The target is cephalosporin hydroxylase from the Terrabacteria group, possibly a single domain of it.

Target sequence: MPSDALKKTIIEQFQRLYYYSSQQTWRETYYRGCHVYKSPTDLWIYQEIVNEVGPSLIIESGTNRGGSAYFLADLCETIGKGKVVTIDVEEFPDRPIHDRIKYLVGRSVDSEVIREVEKLLPLDGGPVMVILDSDHSAENVAAELEVYSNIVTPNSYLIVEDTNICGNPVMPNLVSGPMEAVAAFLSVTSDFVIDKSREKFMLTFNPSGYLRKCSLS

Starting minibinder sequence: GKTKAERVAALEAQMDKELGEAHQEYMTNHYAPYKAAYNKWKTTPEQRGDKELLKAINAENEANEKASGEKQGAIYEYKLELIFAVLQE

A model of the two together, with the target as the first chain:
């Protein structure tokens, strides 16, 4: 059995190989013909989480072409409940149409967008799951964490995408990104824990990014 | 001389620098103009309803993103081959 240090090294080098081979990997990852721009291992984790949590609402910042929203909406269809609201500052003309998807155009932290999201919250207190995948600056992610951490329900997830950038282990020349925002957020709250079990496939774009909201005691 | 570990670390540092420069080149030369074109489309009444223009703006940025990814991939692959050669000595 390899040592923990050797295992860590192998995982980091494969993550770098996968990330920088983007034309063969994550830039060529599709769901039903729509670009997703996520690791397939993280998409599989998403289906495990959605099945386990049974969310009434999934909130995603960072719609892009809508491939991940399409994937999530199909998961909701499969479990027989839930809707997806997906938010992006930009429009894209060929986003998929799905009865369970609502597209919002605007900044995820603007009051107008937040009010629209709040109208979609389940009245019966059903589970709410959040995925943050928009502007990857630490400042933007921190602002999104401040707003959406209060919307995530107990035992559900707040997932922060692309915690792997800014040297974790890719793009080490970038300054302060999602991992750093998560660390700062967790330093001032005990309401969330990092669920490392969601990194079980070793390849992930979201190291330390799967945050589970603690249950009420 | 330098140890294998020191030579690998130097190659990794050079690789990371070149990857960062390639990313910054895309951000400066292609992503910033794309954002400007998108914002002009969004705020110019004659353009706002023109979905073919929006598709063209998006397609150009997609092509530039792909080219940047190819450049970064080539840098990574070449440096990885150099690192592997040092480890095989």
């Amino acid at each position: 059995m390899p040592s923990d240090a050797l295992k860590k090294t192998i995982i980091e080098q494969f993550q770098r190989l996968y990330y920088y081979s983007s034309q063969q990997t994550w830039r060529e990852t599709y769901y039903r013909g729509c670009h997703v721009y996520k690791s397939p291992t993280d998409l599989w984790i998403y289906q495990e989480i959605v099945n386990e949590v049974g969310p009434s609402l999934i909130i995603e910042s960072g719609t892009n072409r809508g491939g991940s929203a399409y994937f999530l909406a199909d998961l909701c269809e499969t479990i027989g409940k839930g809707k997806v609201v997906t938010i992006d500052v930009e429009e894209f003309p060929d986003r998929p149409i799905h009865d369970r998807i609502k597209y919002l155009v605007g900044r995820s932290v603007d009051s107008e967008v937040i009010r629209e999201v709040e109208k979609l919250l389940p009245l019966d207190g059903g589970p709410v799951m959040v995925i943050l995948d928009s502007d990857h600056s630490a400042e933007n992610v921190a602002a999104e964490l401040e707003v959406y951490s209060n919307i995530v329900t107990p035992n559900s997830y707040l997932i922060v995408e692309d915690t792997n950038i800014c040297g974790n282990p890719v793009m080490p020349n970038l300054v302060s990104g999602p991992m750093e925002a998560v660390a700062a957020f967790l330093s001032v709250t005990s309401d969330f824990v990092i669920d490392k079990s969601r990194e079980k496939f070793m390849l992930t774009f979201n190291p330390s990014g799967y945050l589970r909201k603690c249950s009420l005691s | 001389g330098k140890t294998k570990a020191e030579r690998v670390a130097a190659l990794e540092a050079q690789m990371d620098k070149e990857l960062g420069e390639a990313h910054q080149e895309y951000m400066t030369n292609h992503y910033a103009p794309y954002k400007a074109a998108y914002n002009k489309w969004k705020t110019t009444p004659e353009q706002r309803g023109d979905k073919e223009l929006l598709k063209a703006i998006n397609a150009e940025n997609e092509a530039n993103e792909k080219a940047s990814g190819e450049k970064q991939g080539a840098i990574y692959e070449y440096k990885l081959e150099l690192i592997f050669a040092v480890l095989q000595e």

All structures and outcomes here are computed predictions, and none has been tested by experiment.

The first candidate changes the binder's tyrosine 76 to tryptophan. From the second helix, the tyrosine lies against the target's Arg16, Leu17 and Tyr20 and hydrogen-bonds to the backbone of Leu17. The replacement is predicted to be severely damaging, and the starting design remains the parent sequence. No reliable binding arrangement emerges, so there are no new contacts to inspect. Tryptophan is bulkier and lacks the hydroxyl, which suggests that this site depends on tyrosine's particular shape, its hydrogen bond, or both.

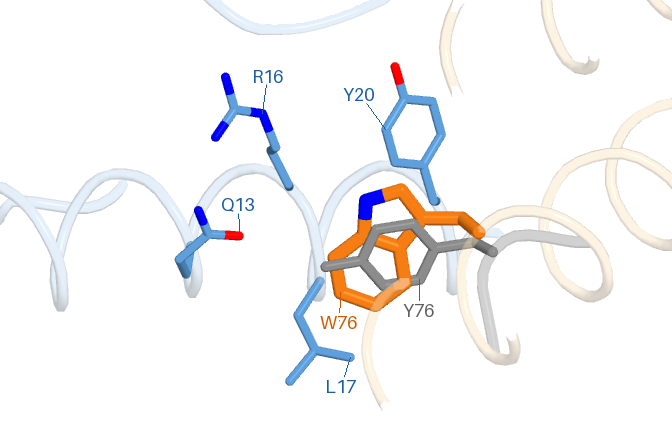
Tyrosine 76 to tryptophan near the target's Gln13, Arg16, Leu17 and Tyr20, with the old side chain gray, the new one orange and target residues blue. Only one of the repeated predictions is pictured each time, with dashes for its possible hydrogen bonds; some don't hold up in repeat predictions, and the text doesn't count them.

In the binder's first helix, leucine 19, which rests on the target's Tyr20, goes to isoleucine. This is expected to enhance affinity, and the candidate becomes the parent sequence. Ile19 keeps the Tyr20 contact and also reaches the target's Met171, while farther away the binder's Lys55 gains a salt bridge to the target's Asp94. Isoleucine is similar in size to leucine but branches closer to the backbone, a shape that probably fits better between these two largely nonpolar side chains.

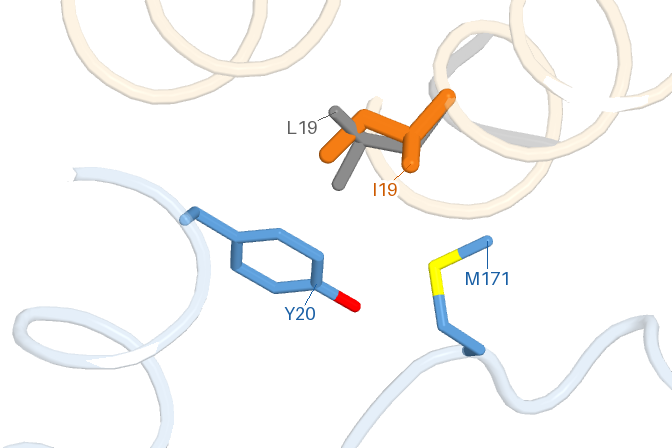
Leucine 19 to isoleucine, with the target's Tyr20 and Met171.

Next, the binder's aspartate 16 changes to asparagine. This first-helix residue forms a salt bridge with the target's Arg16, touches Pro172, and hydrogen-bonds through its own backbone to Asn173. The replacement is predicted to be tolerated, with no gain, and is not kept. Asn16 gives up the salt bridge but preserves the other interactions, so the charge appears dispensable when the side chain keeps its size.

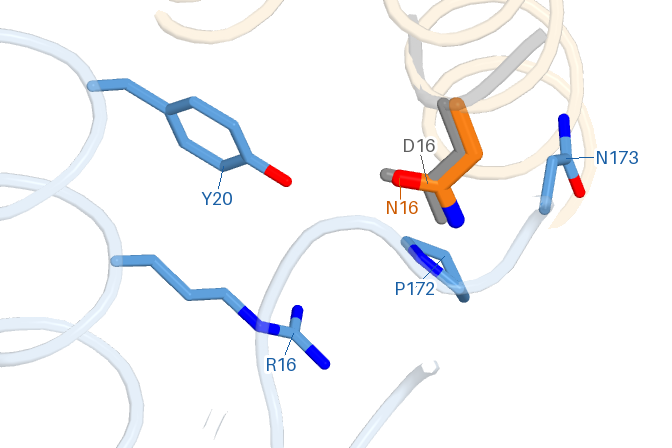
Aspartate 16 to asparagine, with the target's Arg16, Tyr20, Pro172 and Asn173.

In the loop between the binder's helices, arginine 48, the salt-bridge partner of the target's Glu91, becomes lysine. Affinity is expected to stay about the same, and the parent sequence stands. Although still positive, the shorter lysine makes no lasting contact with the target. The original bridge may contribute little, as is common for ion pairs that compete with water.

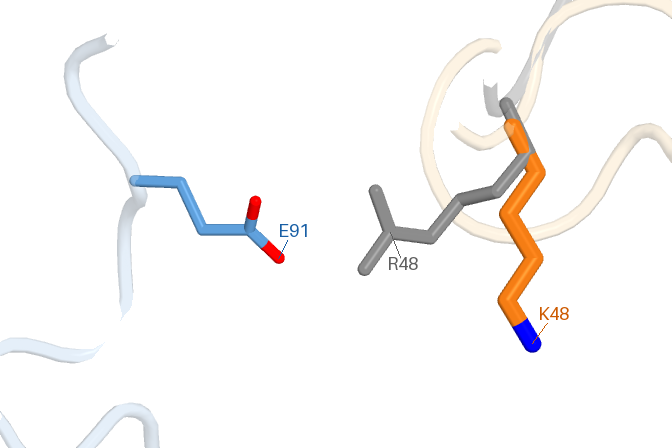
Arginine 48 to lysine, with the target's Glu91.

Another candidate takes the binder's asparagine 58 to histidine, at a second-helix position that touches the target's Phe92. The change is predicted to be advantageous and joins Ile19 in the parent sequence. His58 lies against the target's Glu90, Phe92 and Pro93 and hydrogen-bonds to the backbone of Glu91. The binder's Glu62 also nestles against its salt-bridge partner, the target's Arg65. Histidine likely suits this target loop because its flat ring offers a surface for phenylalanine and proline, while a ring nitrogen can engage exposed backbone.

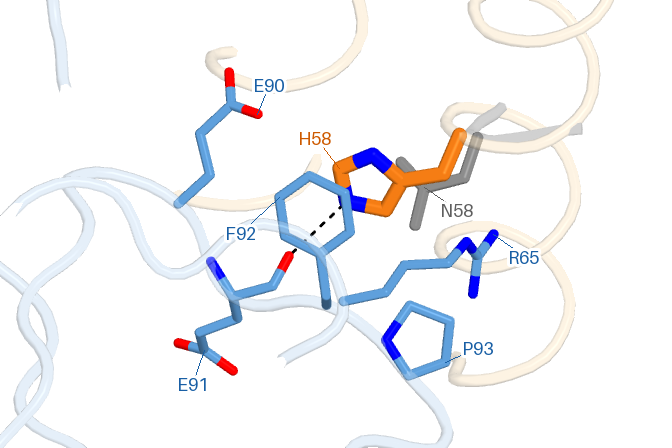
Asparagine 58 to histidine, with the target's Arg65, Glu90, Glu91, Phe92 and Pro93.

Farther along the second helix, the binder's glutamate 70 sits against the target's Gln23. Changing glutamate 70 to lysine reverses the charge. No real shift in affinity is expected, and the glutamate stays. Lys70 touches Gln23 too, although the binder's Glu62 loses its close packing with the target's Arg65. Glutamine is uncharged, which may explain why either sign is acceptable beside it.

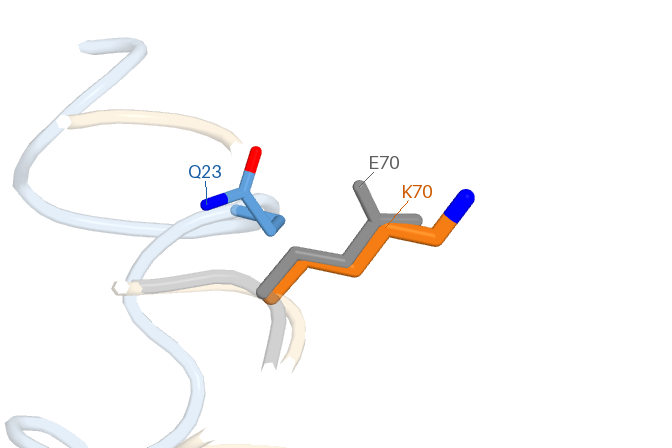
Glutamate 70 to lysine, with the target's Gln23.

Back on the first helix, the binder's histidine 23, which contacts the target's Met171, is changed to tyrosine. The prediction is that this is tolerated without benefit, so it is set aside. The longer ring reaches the target's Leu174 as well as Met171, while the packing of binder Glu62 on target Arg65 lapses. There seems to be room for either aromatic residue, but a wider contact need not make a better interface.

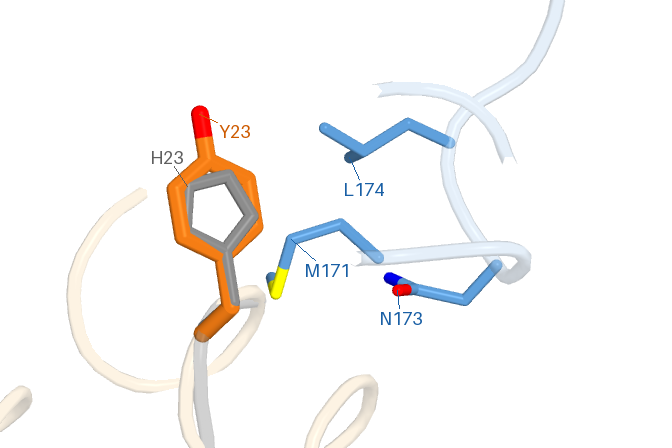
Histidine 23 to tyrosine, with the target's Met171, Asn173 and Leu174.

The binder's aspartate 16 to asparagine is tried again, now with His58 in the parent sequence. The aspartate still engages the target's Arg16, Pro172 and Asn173. Expected affinity is essentially unchanged, and aspartate is retained. As before, only the salt bridge to Arg16 disappears, supporting the inference that this position can do without a charge.

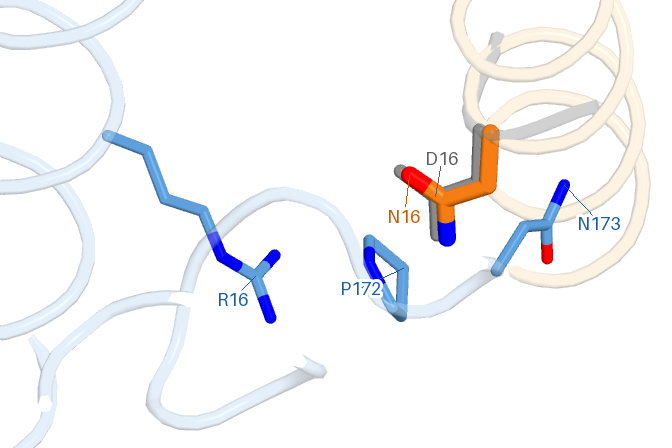
Aspartate 16 to asparagine in the His58 background, with the target's Arg16, Pro172 and Asn173.

The following candidate converts the binder's glutamine 72 to valine, at a second-helix site that only grazes the target's Met171. This is predicted to be neutral and is not carried forward. Val72 settles against the target's Tyr20, and binder Glu62 no longer packs against target Arg65. The new nonpolar contact might be offset by valine's weak preference for helices, though the contacts cannot establish that.

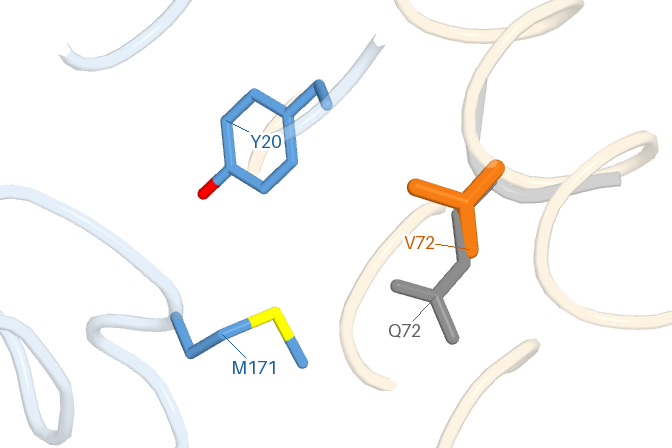
Glutamine 72 to valine, with the target's Tyr20 and Met171.

The binder's glutamate 70, the neighbor of the target's Gln23, is now shortened to serine. Little change in affinity is expected, and the parent sequence is left alone. Ser70 still touches Gln23 and adds a hydrogen bond to it, while the packing between binder Glu62 and target Arg65 drops away. Since glutamate, lysine and serine fare alike, this position appears permissive toward polar side chains.

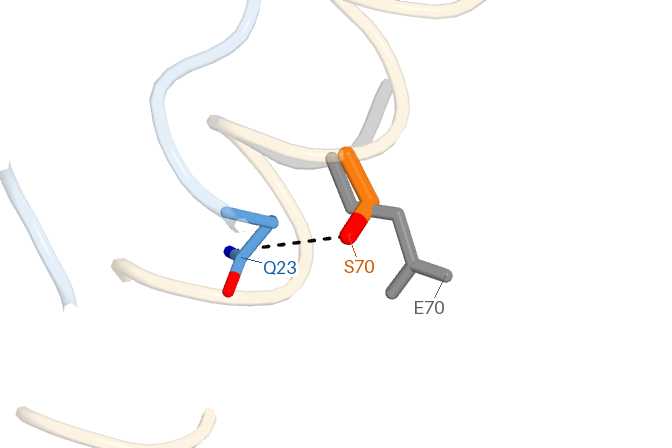
Glutamate 70 to serine, with the target's Gln23.

Early in the binder's first helix, alanine 10 goes to glutamate. The alanine has no persistent contact with the target. The replacement is predicted to be tolerated but no better, and is not adopted. Glu10 makes no lasting contact either, and its charge presumably sits too far from the interface to matter.

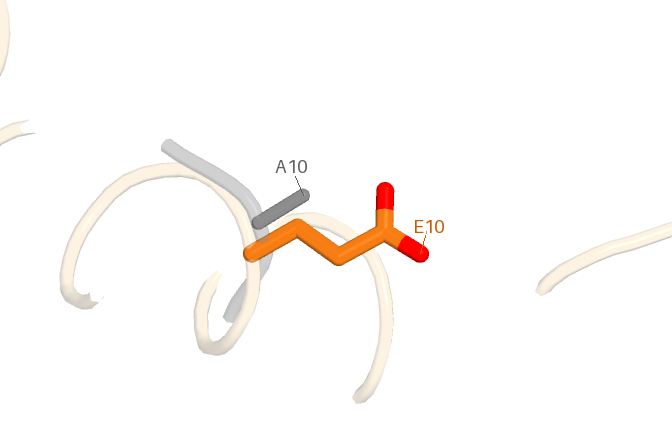
Alanine 10 to glutamate, with no target residue close enough to be drawn.

Changing the binder's aspartate 16 to glutamate keeps the charge but lengthens the residue that meets the target's Arg16, Pro172 and Asn173. This is expected to reduce affinity, so aspartate stays. Glu16 retains the Pro172 contact and its backbone hydrogen bond to Asn173, but fails to bridge to Arg16. Binder Glu62 also loses its packing on target Arg65. Neither loss explains the result well, because each occurs in tolerated candidates. Asparagine is accepted here, so the likelier problem is the extra length, perhaps along with a charge left unpaired.

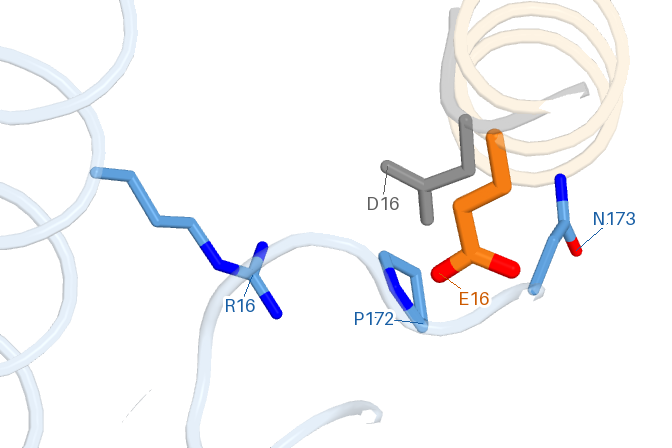
Aspartate 16 to glutamate, with the target's Arg16, Pro172 and Asn173.

In the binder's loop, arginine 48, which pairs with the target's Glu91, is changed to tyrosine. Predicted affinity holds level, and the arginine remains. Tyr48 leans on Glu91 and hydrogen-bonds to it. The binder's Lys42 picks up a salt bridge to Glu91, while its Glu62 stops packing on the target's Arg65. These contacts could compensate for the lost bridge, but the lysine result suggests there is little to compensate for.

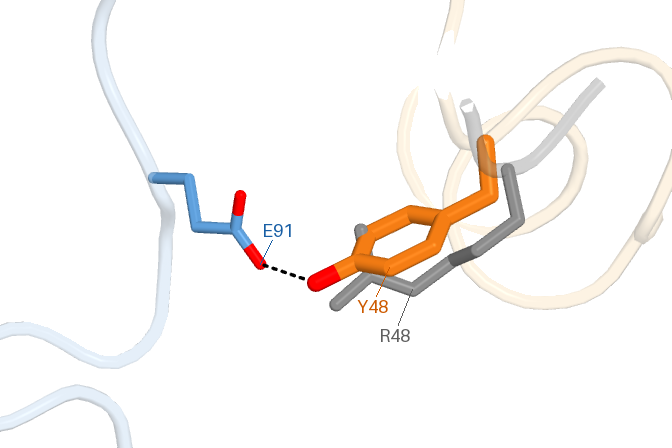
Arginine 48 to tyrosine, with the target's Glu91.

The next replacement is lysine 66 to arginine in the binder's second helix. The lysine touches the target's Gln23, hydrogen-bonds to it through its own backbone, and forms a salt bridge with Glu28. The swap is predicted to be tolerated with no advantage, and is not kept. Arg66 preserves the backbone bond and the bridge, adds hydrogen bonds to Gln23 and the backbone of the target's Arg27, and rests against Arg27 in place of Gln23. Binder Glu62's packing on target Arg65 is lost. The extra hydrogen bonds may simply replace bonds to water.

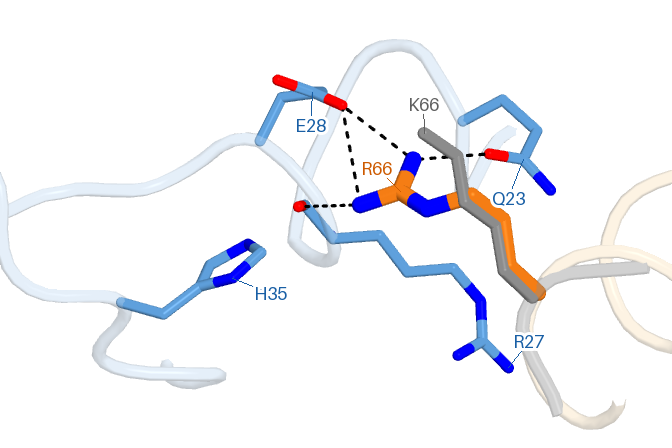
Lysine 66 to arginine, with the target's Gln23, Arg27, Glu28 and His35.

Also on the second helix, the binder's lysine 55 becomes isoleucine. In the current parent sequence, the lysine touches the target's Pro93 but no longer bridges to Asp94. Affinity is expected to be much the same, and lysine is retained. Ile55 touches Pro93 as well, suggesting that the proline needs only a hydrocarbon surface, which lysine's stem already supplies.

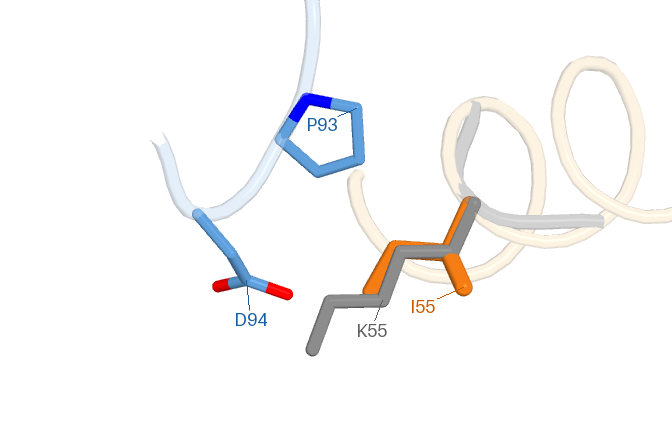
Lysine 55 to isoleucine, with the target's Pro93 and Asp94.

Another candidate changes the binder's tyrosine 34 to methionine. This first-helix tyrosine lies against the target's Glu90 and hydrogen-bonds to it. The replacement is predicted to be neutral, leaving the parent sequence as it is. Met34 merely brushes Glu90, but the binder's Lys35, already a salt-bridge partner of that glutamate, now packs against it. With its neighbors still holding Glu90, the tyrosine's hydroxyl seems expendable.

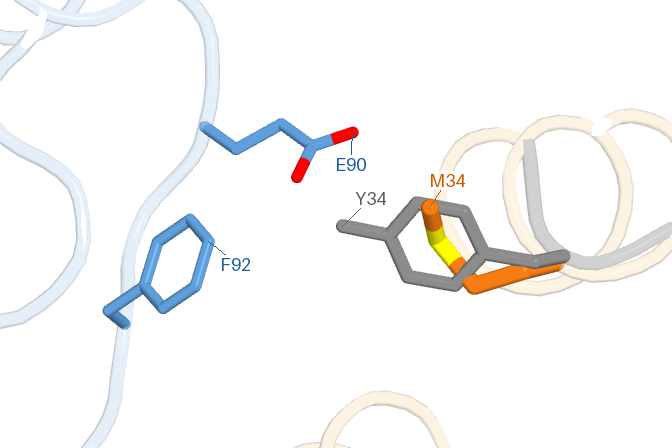
Tyrosine 34 to methionine, with the target's Glu90 and Phe92.

The binder's tyrosine 76 is then changed to proline, at the site that covers the target's Arg16, Leu17 and Tyr20 and hydrogen-bonds to the Leu17 backbone. Affinity is expected to be greatly reduced, and the candidate is discarded. No dependable complex is predicted. Proline removes the aromatic ring and hydroxyl and may also kink the helix. Since the helix-compatible tryptophan fares very poorly too, the common cause is probably the loss of tyrosine's specific fit.

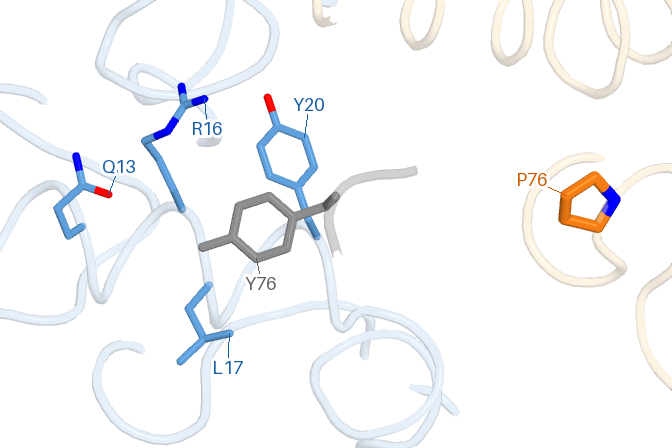
Tyrosine 76 to proline, laid onto the parent sequence's pose, with the target's Gln13, Arg16, Leu17 and Tyr20.

The best design overall carries leucine 19 to isoleucine and asparagine 58 to histidine. It has a confidently modelled interface and is expected to have higher affinity than the starting design.

Final sequence: GKTKAERVAALEAQMDKEIGEAHQEYMTNHYAPYKAAYNKWKTTPEQRGDKELLKAIHAENEANEKASGEKQGAIYEYKLELIFAVLQE

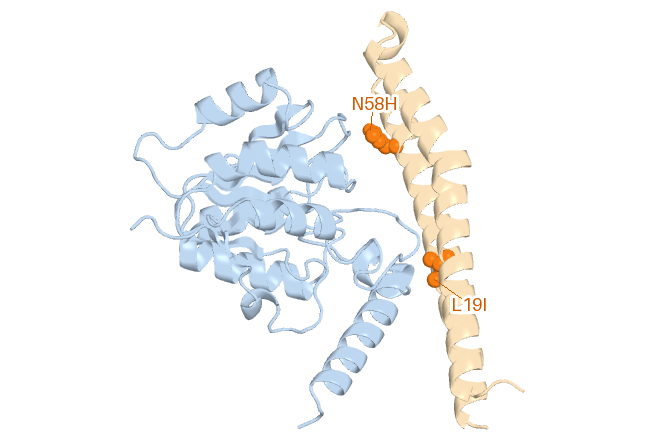
The whole final complex, with the target pale blue, the binder pale orange and the side chains that differ from the start as orange spheres.

The predictions favor a binder with well-fitted side chains at two regions of this target. Around the target's Arg16, Leu17, Tyr20 and Met171 to Asn173, they favor tyrosine at binder position 76, the branched nonpolar isoleucine at 19, and a short aspartate or asparagine at 16. At the target loop from Glu90 to Pro93, they favor histidine at binder position 58, combining ring packing with a hydrogen bond to the target's backbone. The binder's Tyr38, Trp41 and Leu54 also line this loop, and its Lys35, Glu62 and Glu65 pair with the target's Glu90, Arg65 and Arg27, respectively, but their importance is untested.

Binder positions 23, 34, 48, 55, 66, 70 and 72 accept the alternatives tried, and adding hydrogen bonds or contacts there brings no predicted gain. The replacements to avoid are glutamate at 16 and, above all, tryptophan or proline at 76.